# A helical minibinder against a Bacillus group-specific protein

A tryptophan stands out on our target, a group-specific protein from Bacillus. It sits in a loop, on a surface that also offers prolines, leucines and a few charged side chains. Our binder is a 65-residue helical miniprotein.

Target sequence: MKKVLGAVMSFIFIFMFMGENDAFAKETSENFSFSLEQGESYKWMPGMNDLYLFDHPVNDVTIGAMQYTRDGIEAKVMYELVPLSPLGKSSTKTLTGTYTKQQGKLYFYNIQRGIYVIKVTNLSNGPVSGNFYAFY

Starting binder: DEARRRYIEVSRDVLPPFGTGTPKARAAARYLRQMERADSEETFLRAADRFLDLLKQLKADHDRQ

A model of the two together, with the target as the first chain:
Amino acid sequence: MKKVLGAVMSFIFIFMFMGENDAFAKETSENFSFSLEQGESYKWMPGMNDLYLFDHPVNDVTIGAMQYTRDGIEAKVMYELVPLSPLGKSSTKTLTGTYTKQQGKLYFYNIQRGIYVIKVTNLSNGPVSGNFYAFY
Amino acid sequence: DEARRRYIEVSRDVLPPFGTGTPKARAAARYLRQMERADSEETFLRAADRFLDLLKQLKADHDRQ
């Protein structure tokens, strides 16, 4: 398993050179793949492989996701930015529909600085597969 | 080194709200100090891995309350 911390540290560098589009450079995470049974949420892995460092005072985060099911079942997946803090509040958005040819986009604004897990929950009426990148 | 400093700064903000009343919180603080004192990338990443794993556990414990 690859360590997410290493990838996160590499991509923080891009922030310093991209600041004029909206004052801050964006980072792109490694791709995160999931396969979830109905009602299942991604389970926390040991270590740092699924963590995101949002290190500006206020962050805008975009999730670009692919998701799909079988047998005509409509895909419905909840994506939650979960801060590793007792004081922070989660932000959630749900992407409904099949995305296999282009990403579905989820835009999270005003996300406070912190260390996060992106929790993925299958709200479909059957198994779902997919993957996503985070841009932040 | 700038990336490491930023990561340490965020970690310093995230940990204190969990308090110091549990063994996990105290262990996380020790690993954060190891991150701060690290003199190599390998030493930093090893300490950070352990710190972050404890941080996940602290969050999970908090959410069960």
């Amino acid at each position: 398993m690859k360590k997410v911390l290493g990838a996160v540290m590499s991509f923080i560098f891009i922030f310093m050179f991209m600041g004029e589009n909206d004052a801050f450079a964006k980072e792109t995470s490694e791709n995160f793949s999931f396969s979830l049974e109905q009602g299942e949420s991604y389970k926390w892995m040991p270590g740092m492989n699924d963590l995101y460092l949002f290190d500006h005072p206020v962050n805008d985060v975009t999730i670009g996701a692919m998701q799909y099911t079988r047998d005509g079942i409509e895909a419905k997946v909840m994506y939650e930015l979960v801060p590793l803090s007792p004081l922070g509040k989660s932000s959630t958005k749900t992407l409904t529909g099949t995305y296999t040819k282009q990403q579905g986009k989820l835009y999270f604004y005003n996300i406070q600085r912190g260390i996060y897990v992106i929790k993925v929950t299958n709200l479909s009426n059957g198994p779902v597969s997919g993957n996503f990148y985070a841009f932040y | 080194d700038e990336a490491r400093r930023r990561y340490i700064e965020v970690s310093r903000d995230v940990l204190p709200p969990f308090g110091t009343g549990t063994p996990k919180a105290r262990a996380a603080a020790r690993y954060l100090r190891q991150m701060e004192r690290a003199d190599s990338e390998e030493t930093f990443l090893r300490a950070a891995d352990r710190f972050l794993d404890l941080l996940k556990q602290l969050k999970a414990d908090h959410d069960r309350q």

All structures and binding effects here are computed predictions, not experimental findings.

At the start, the binder's first helix lies against target Leu53, Asp55, Arg113 to Ile115, and the loop from Leu84 to Leu87. Its third helix meets that same loop and the target stretch from Trp44 to Leu51. Every mutation is in the binder, and each candidate is compared with the template, the best design so far.

## Asp49Tyr and His62Pro

When it comes to Asp49Tyr with His62Pro, predicted binding gets much worse. In the template's third helix, Asp49 grazes target Gly47 and Met48, and His62 rests on target Pro86. The candidate has no reliable pose. Proline disrupts helices, which makes it a suspect, but we cannot separate the two mutations.

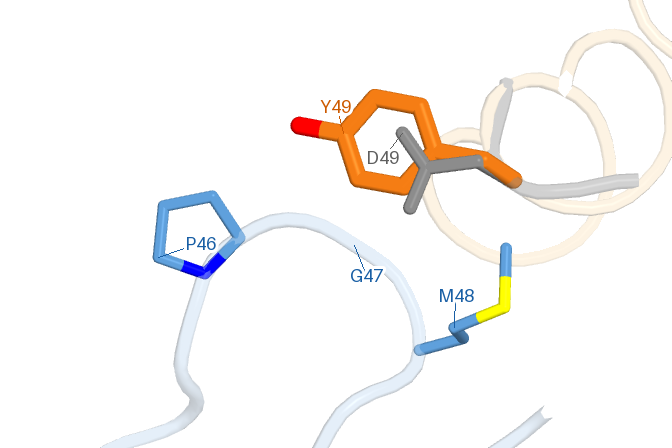
Asp49Tyr near target Pro46, Gly47 and Met48, with the old side chain gray, the new one orange and target residues blue. Here and below, any dashes link polar atoms that lie close in one sampled model; the discussion ignores those that don't recur across predictions.

## Asp49Glu and Asp53Val

Following Asp49Glu and Asp53Val, the modelled complex is about equally stable. The longer Glu49 packs against target Val4 and Met48. Val53 gives up the aspartate's packing and its hydrogen bond to the backbone of target Gly47. Gain and loss may cancel, or both may be minor. We keep the template.

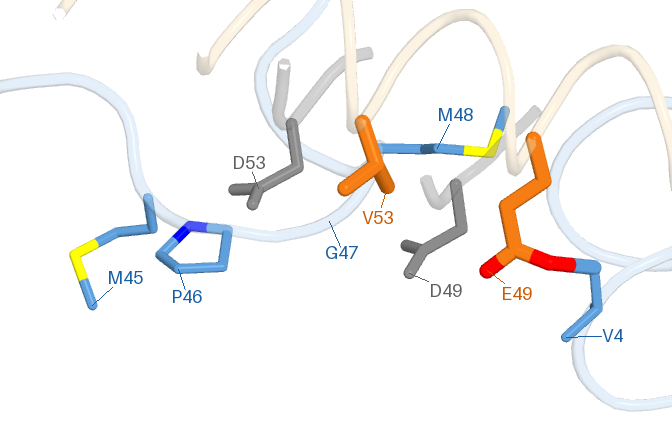
Asp49Glu and Asp53Val with target Val4 and Met45 to Met48.

## Glu9Ser

Glu9Ser probably leaves the binder holding the target more tightly, according to the prediction. In the first helix, Glu9 only brushes target Arg113, whereas Ser9 forms a hydrogen bond with it. A well-placed hydroxyl seems to be worth more here than an opposite charge that hardly engages. This candidate becomes the template.

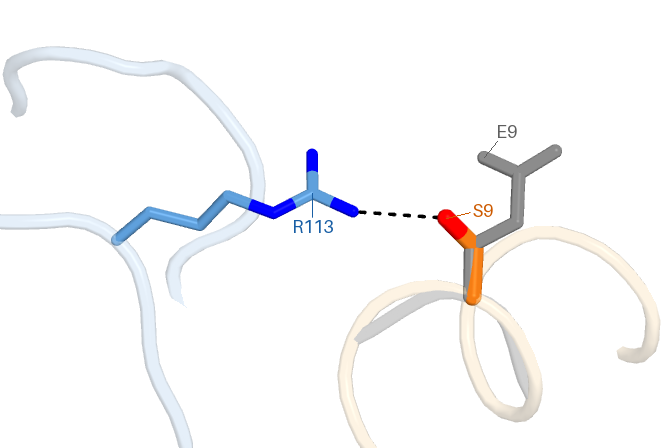
Glu9Ser beside target Arg113.

## Glu42Trp

Within the binder, the Glu42Trp change leaves predicted affinity essentially unaltered. Neither side chain makes lasting contact with the target from this third-helix position, although binder Asp49 now packs against target Met48. A large hydrophobic ring presumably adds little without a surface to cover, and we do not keep it.

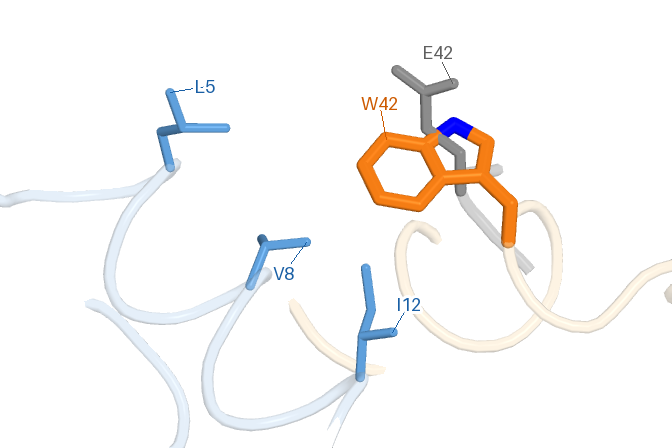
Glu42Trp with target Leu5, Val8 and Ile12.

## Phe18Asn

The predicted consequence of Phe18Asn is greatly weakened binding. Phe18, at the end of the first helix, lies across target Leu84, Ser85 and Pro86. With asparagine, no dependable pose emerges. Aromatic rings pack well against proline and leucine, and a small polar amide probably cannot replace that surface.

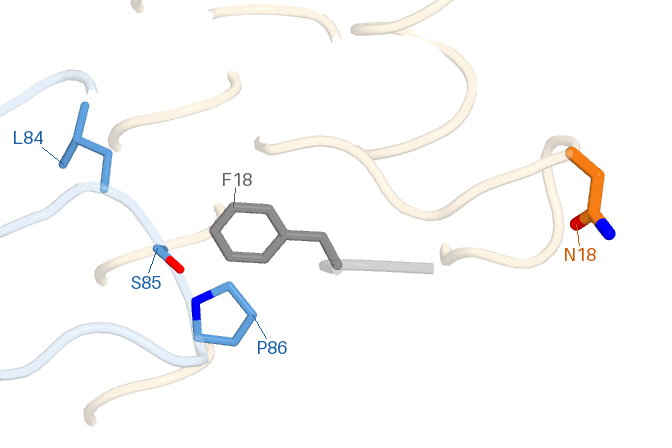
Phe18Asn at target Leu84, Ser85 and Pro86.

## Phe51Leu

If Phe51Leu is tested, it should come out behind the template. Phe51, in the third helix, makes only glancing contact with target Ile115, and leucine makes none that lasts. So small a loss hardly explains the result; the ring may also support the binder's own core.

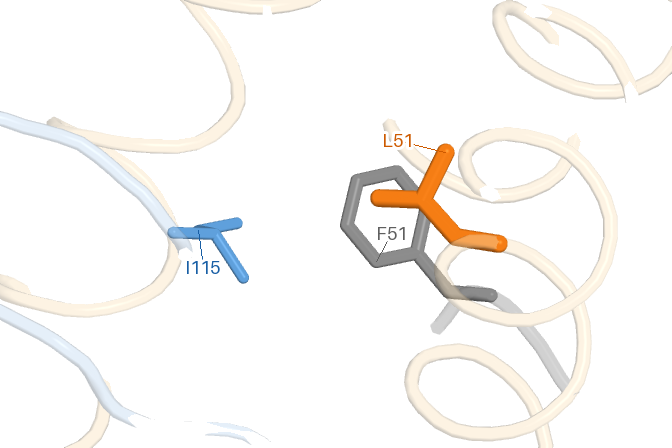
Phe51Leu near target Ile115.

## Ala27Glu and Asp49Arg

Now, with Ala27Glu and Asp49Arg, predicted binding stays about where it was. Position 27, in the second helix, is clear of the target before and after. Asp49 grazes target Val4, Gly47 and Met48, and Arg49 only Gly47. Even reversing the charge seems to matter little at this edge, and the template stands.

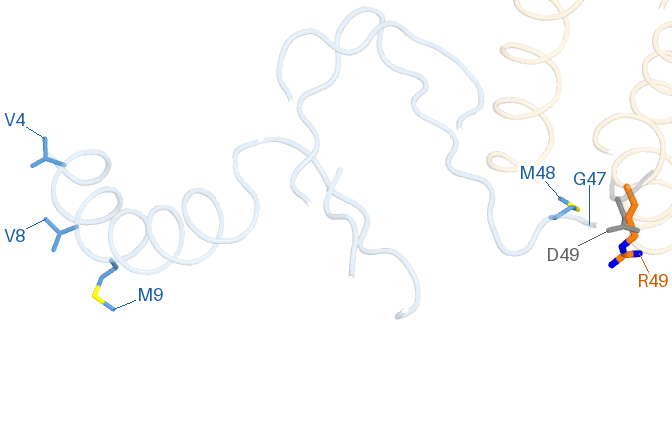
Asp49Arg with target Val4, Val8, Met9, Gly47 and Met48.

## His62Arg

Following His62Arg, the complex is predicted to be less stable. Both side chains pack against target Pro86, but the neighbours rearrange. Binder Phe18 loses target Leu84 and Ser85, while binder Val14 moves onto them from target Gly114. A flexible, charged chain may seat this loop less well than a flat ring.

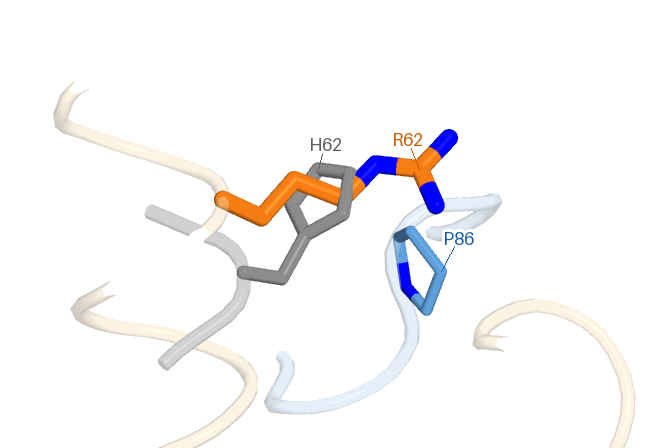
His62Arg against target Pro86.

## Val10Trp

Val10Trp is expected to leave the binder attached less tightly. Val10 sits in the first helix among target Leu53, Asp55, Gly114 and Ile115. Tryptophan keeps the last two and reaches target Phe54, but the pose shifts. Despite new contacts elsewhere, binder Arg6 loses its salt bridge to target Asp55, and binder Ser9 and Asp13 lose their bonds to target Arg113. The ring appears too bulky to leave these polar pairs in register.

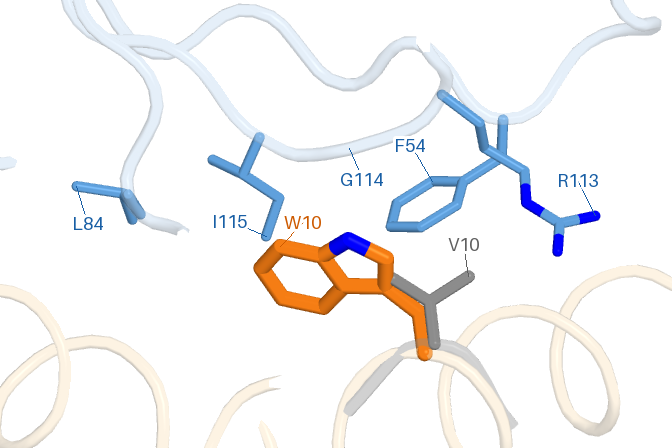
Val10Trp among target Phe54, Leu84 and Arg113 to Ile115.

## Pro17Phe and Glu41Asp

Together, Pro17Phe and Glu41Asp sharply decrease the binder's predicted affinity. Pro17 fits against target Pro86 and Leu87, while Glu41 has no lasting target contact. The candidate finds no convincing pose. Location points to the loss of the compact, rigid proline, though the pair does not prove it.

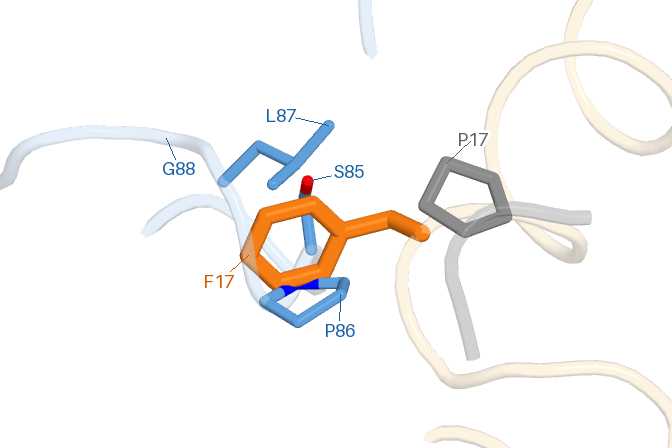
Pro17Phe beside the target loop from Ser85 to Gly88.

## Lys59Ile

The computed consequence of Lys59Ile is severely weakened binding. Lys59, in the third helix, does two jobs: its hydrocarbon stem packs against target Trp44 and Leu84, and it hydrogen bonds to the backbone of target Pro83 and Ser85. Isoleucine is hydrophobic but has neither the reach nor the amino group, which may be why no reliable pose remains.

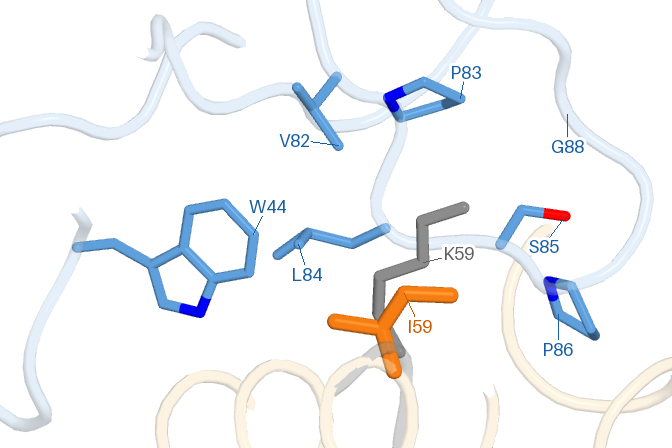
Lys59Ile with target Trp44, Val82 to Pro86, and Gly88.

## Phe18Tyr and Ala60Glu

Put to the test, Phe18Tyr with Ala60Glu should come out ahead of the template. Tyr18 keeps a ring on target Pro86 and trades the phenylalanine's other packing for a hydrogen bond to the backbone of target Leu84. Position 60 just skims target Trp44 either way. Binder Val14 gains target Leu84 and Ser85, while binder Lys59 loses its bond to the latter. The new hydroxyl is a plausible cause, but it is not isolated. Both mutations enter the template.

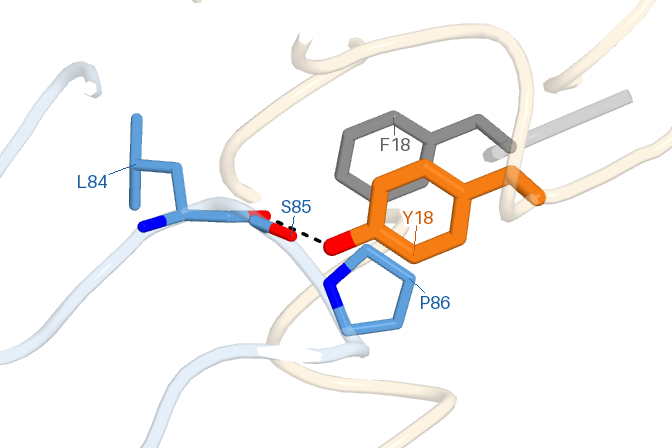
Phe18Tyr at target Leu84, Ser85 and Pro86.

## Ser11Ile and Pro17Leu

When it comes to Ser11Ile with Pro17Leu, modelled binding gets far worse, and no pose can be trusted. In the template's first helix, Ser11 lightly touches target Ile115 and Pro17 meets target Pro86 and Leu87. Isoleucine could crowd the interface, or leucine could lack the shape and backbone constraint that proline supplies.

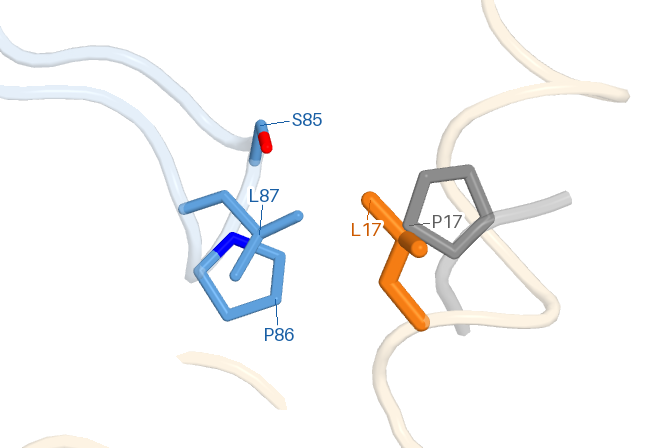
Pro17Leu beside target Ser85, Pro86 and Leu87.

## Pro17Gly and Tyr18Glu

Following Pro17Gly and Tyr18Glu, the predicted complex is much less stable and has no well-defined pose. Both rings that meet target Pro86 are gone, along with the tyrosine that bonds to target Leu84. Flexible glycine and charged glutamate seem poor partners for this largely nonpolar loop, though we cannot divide the blame.

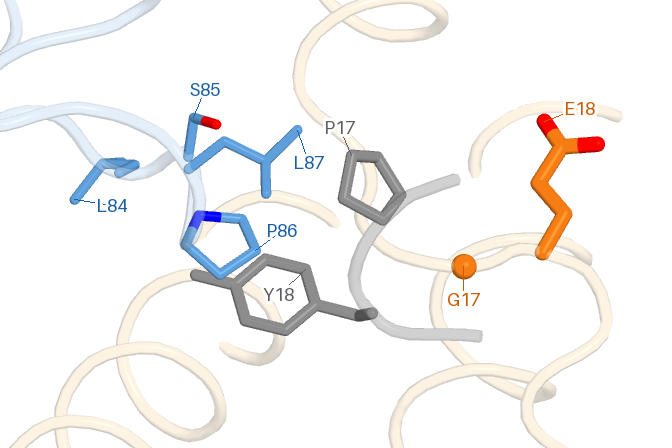
Pro17Gly and Tyr18Glu along target Leu84 to Leu87.

## Glu41Asp and His62Tyr

Glu41Asp with His62Tyr probably leaves binding about as tight as before, by the prediction. Position 41 stays off the target, and Tyr62 packs against target Pro86 as histidine does. Binder Val14 exchanges target Leu84 for Ile115. One flat ring can apparently replace another, and seeing Glu41Asp tolerated here adds to our suspicion of Pro17Phe earlier. Neither mutation is retained.

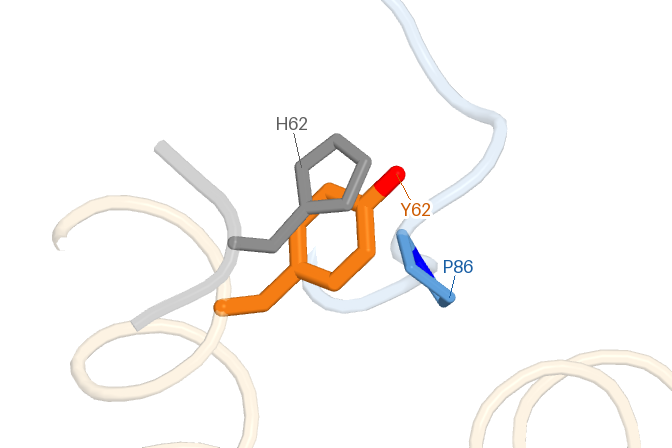
His62Tyr against target Pro86.

## Tyr7Leu

Within the binder, the Tyr7Leu change increases predicted affinity for the target. In the template's first helix, Tyr7 packs against target Phe11, Met48 and Leu53, whereas Leu7 touches only Leu53. The shorter contact list does not explain the gain. Perhaps leucine, which favors helices, fits this hydrophobic spot more easily. It joins the template.

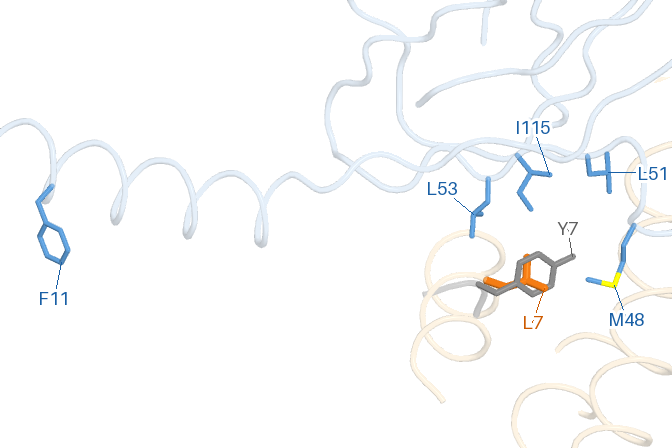
Tyr7Leu among target Phe11, Met48, Leu51, Leu53 and Ile115.

## Lys59Glu

The expected consequence of Lys59Glu is drastically weakened binding, with no credible pose. The template's Lys59 lies against target Trp44 and Leu84 and hydrogen bonds to the backbone of target Pro83. Glutamate is shorter and cannot donate to a backbone carbonyl. Like isoleucine, it suggests that this position needs both a long stem and a donor at the tip.

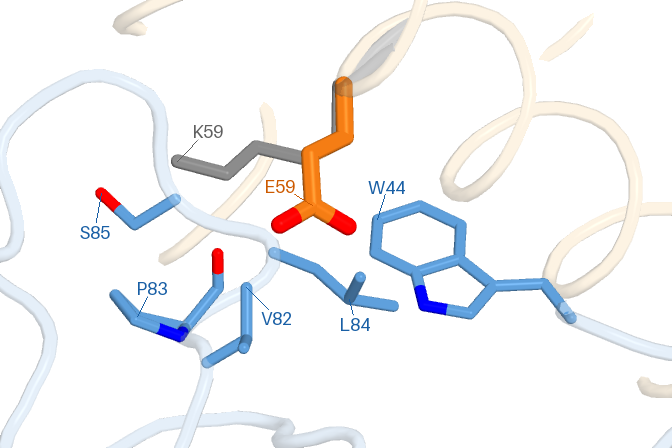
Lys59Glu with target Trp44 and Val82 to Ser85.

## The resulting design

The best design carries Tyr7Leu, Glu9Ser, Phe18Tyr and Ala60Glu. It is predicted to bind far better than the starting binder, and its interface is modelled with confidence.

Final binder: DEARRRLISVSRDVLPPYGTGTPKARAAARYLRQMERADSEETFLRAADRFLDLLKQLKEDHDRQ

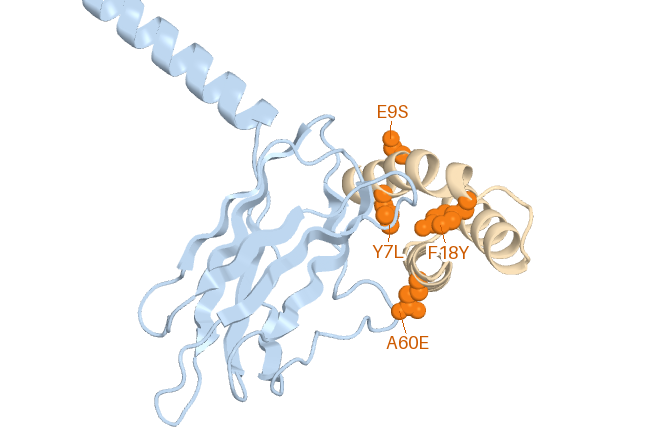
The whole final complex, with the target pale blue, the binder pale orange and side chains that differ from the start as orange spheres.

## What this target wants from a binder

The predictions favor rings around target Pro86. Binder position 18 wants an aromatic side chain, with tyrosine also bonding to the backbone of target Leu84, and position 62 accepts histidine or tyrosine. Pro17 is best kept, although its replacements all come paired with other mutations.

Beside target Trp44, they favor lysine at binder position 59, combining packing with a backbone hydrogen bond. Binder Lys56 makes similar contacts and a salt bridge to target Asp50, while Leu52 and Leu55 add hydrophobic packing; these three are never varied.

Around target Leu53 and Ile115, they favor modest hydrophobic side chains, Leu7 and Val10, in the binder's first helix, with Phe51 retained in the third. Polar links border this patch: binder Arg6 pairs with target Glu27 and Asp55, and binder Ser9 and Asp13 with target Arg113.

Binder positions 27, 41, 42 and 49 appear more forgiving. The changes to avoid, on these predictions, are great bulk at position 10, loss of the ring at 18, 51 or 62, and any side chain at 59 that lacks lysine's reach and hydrogen-bond donor.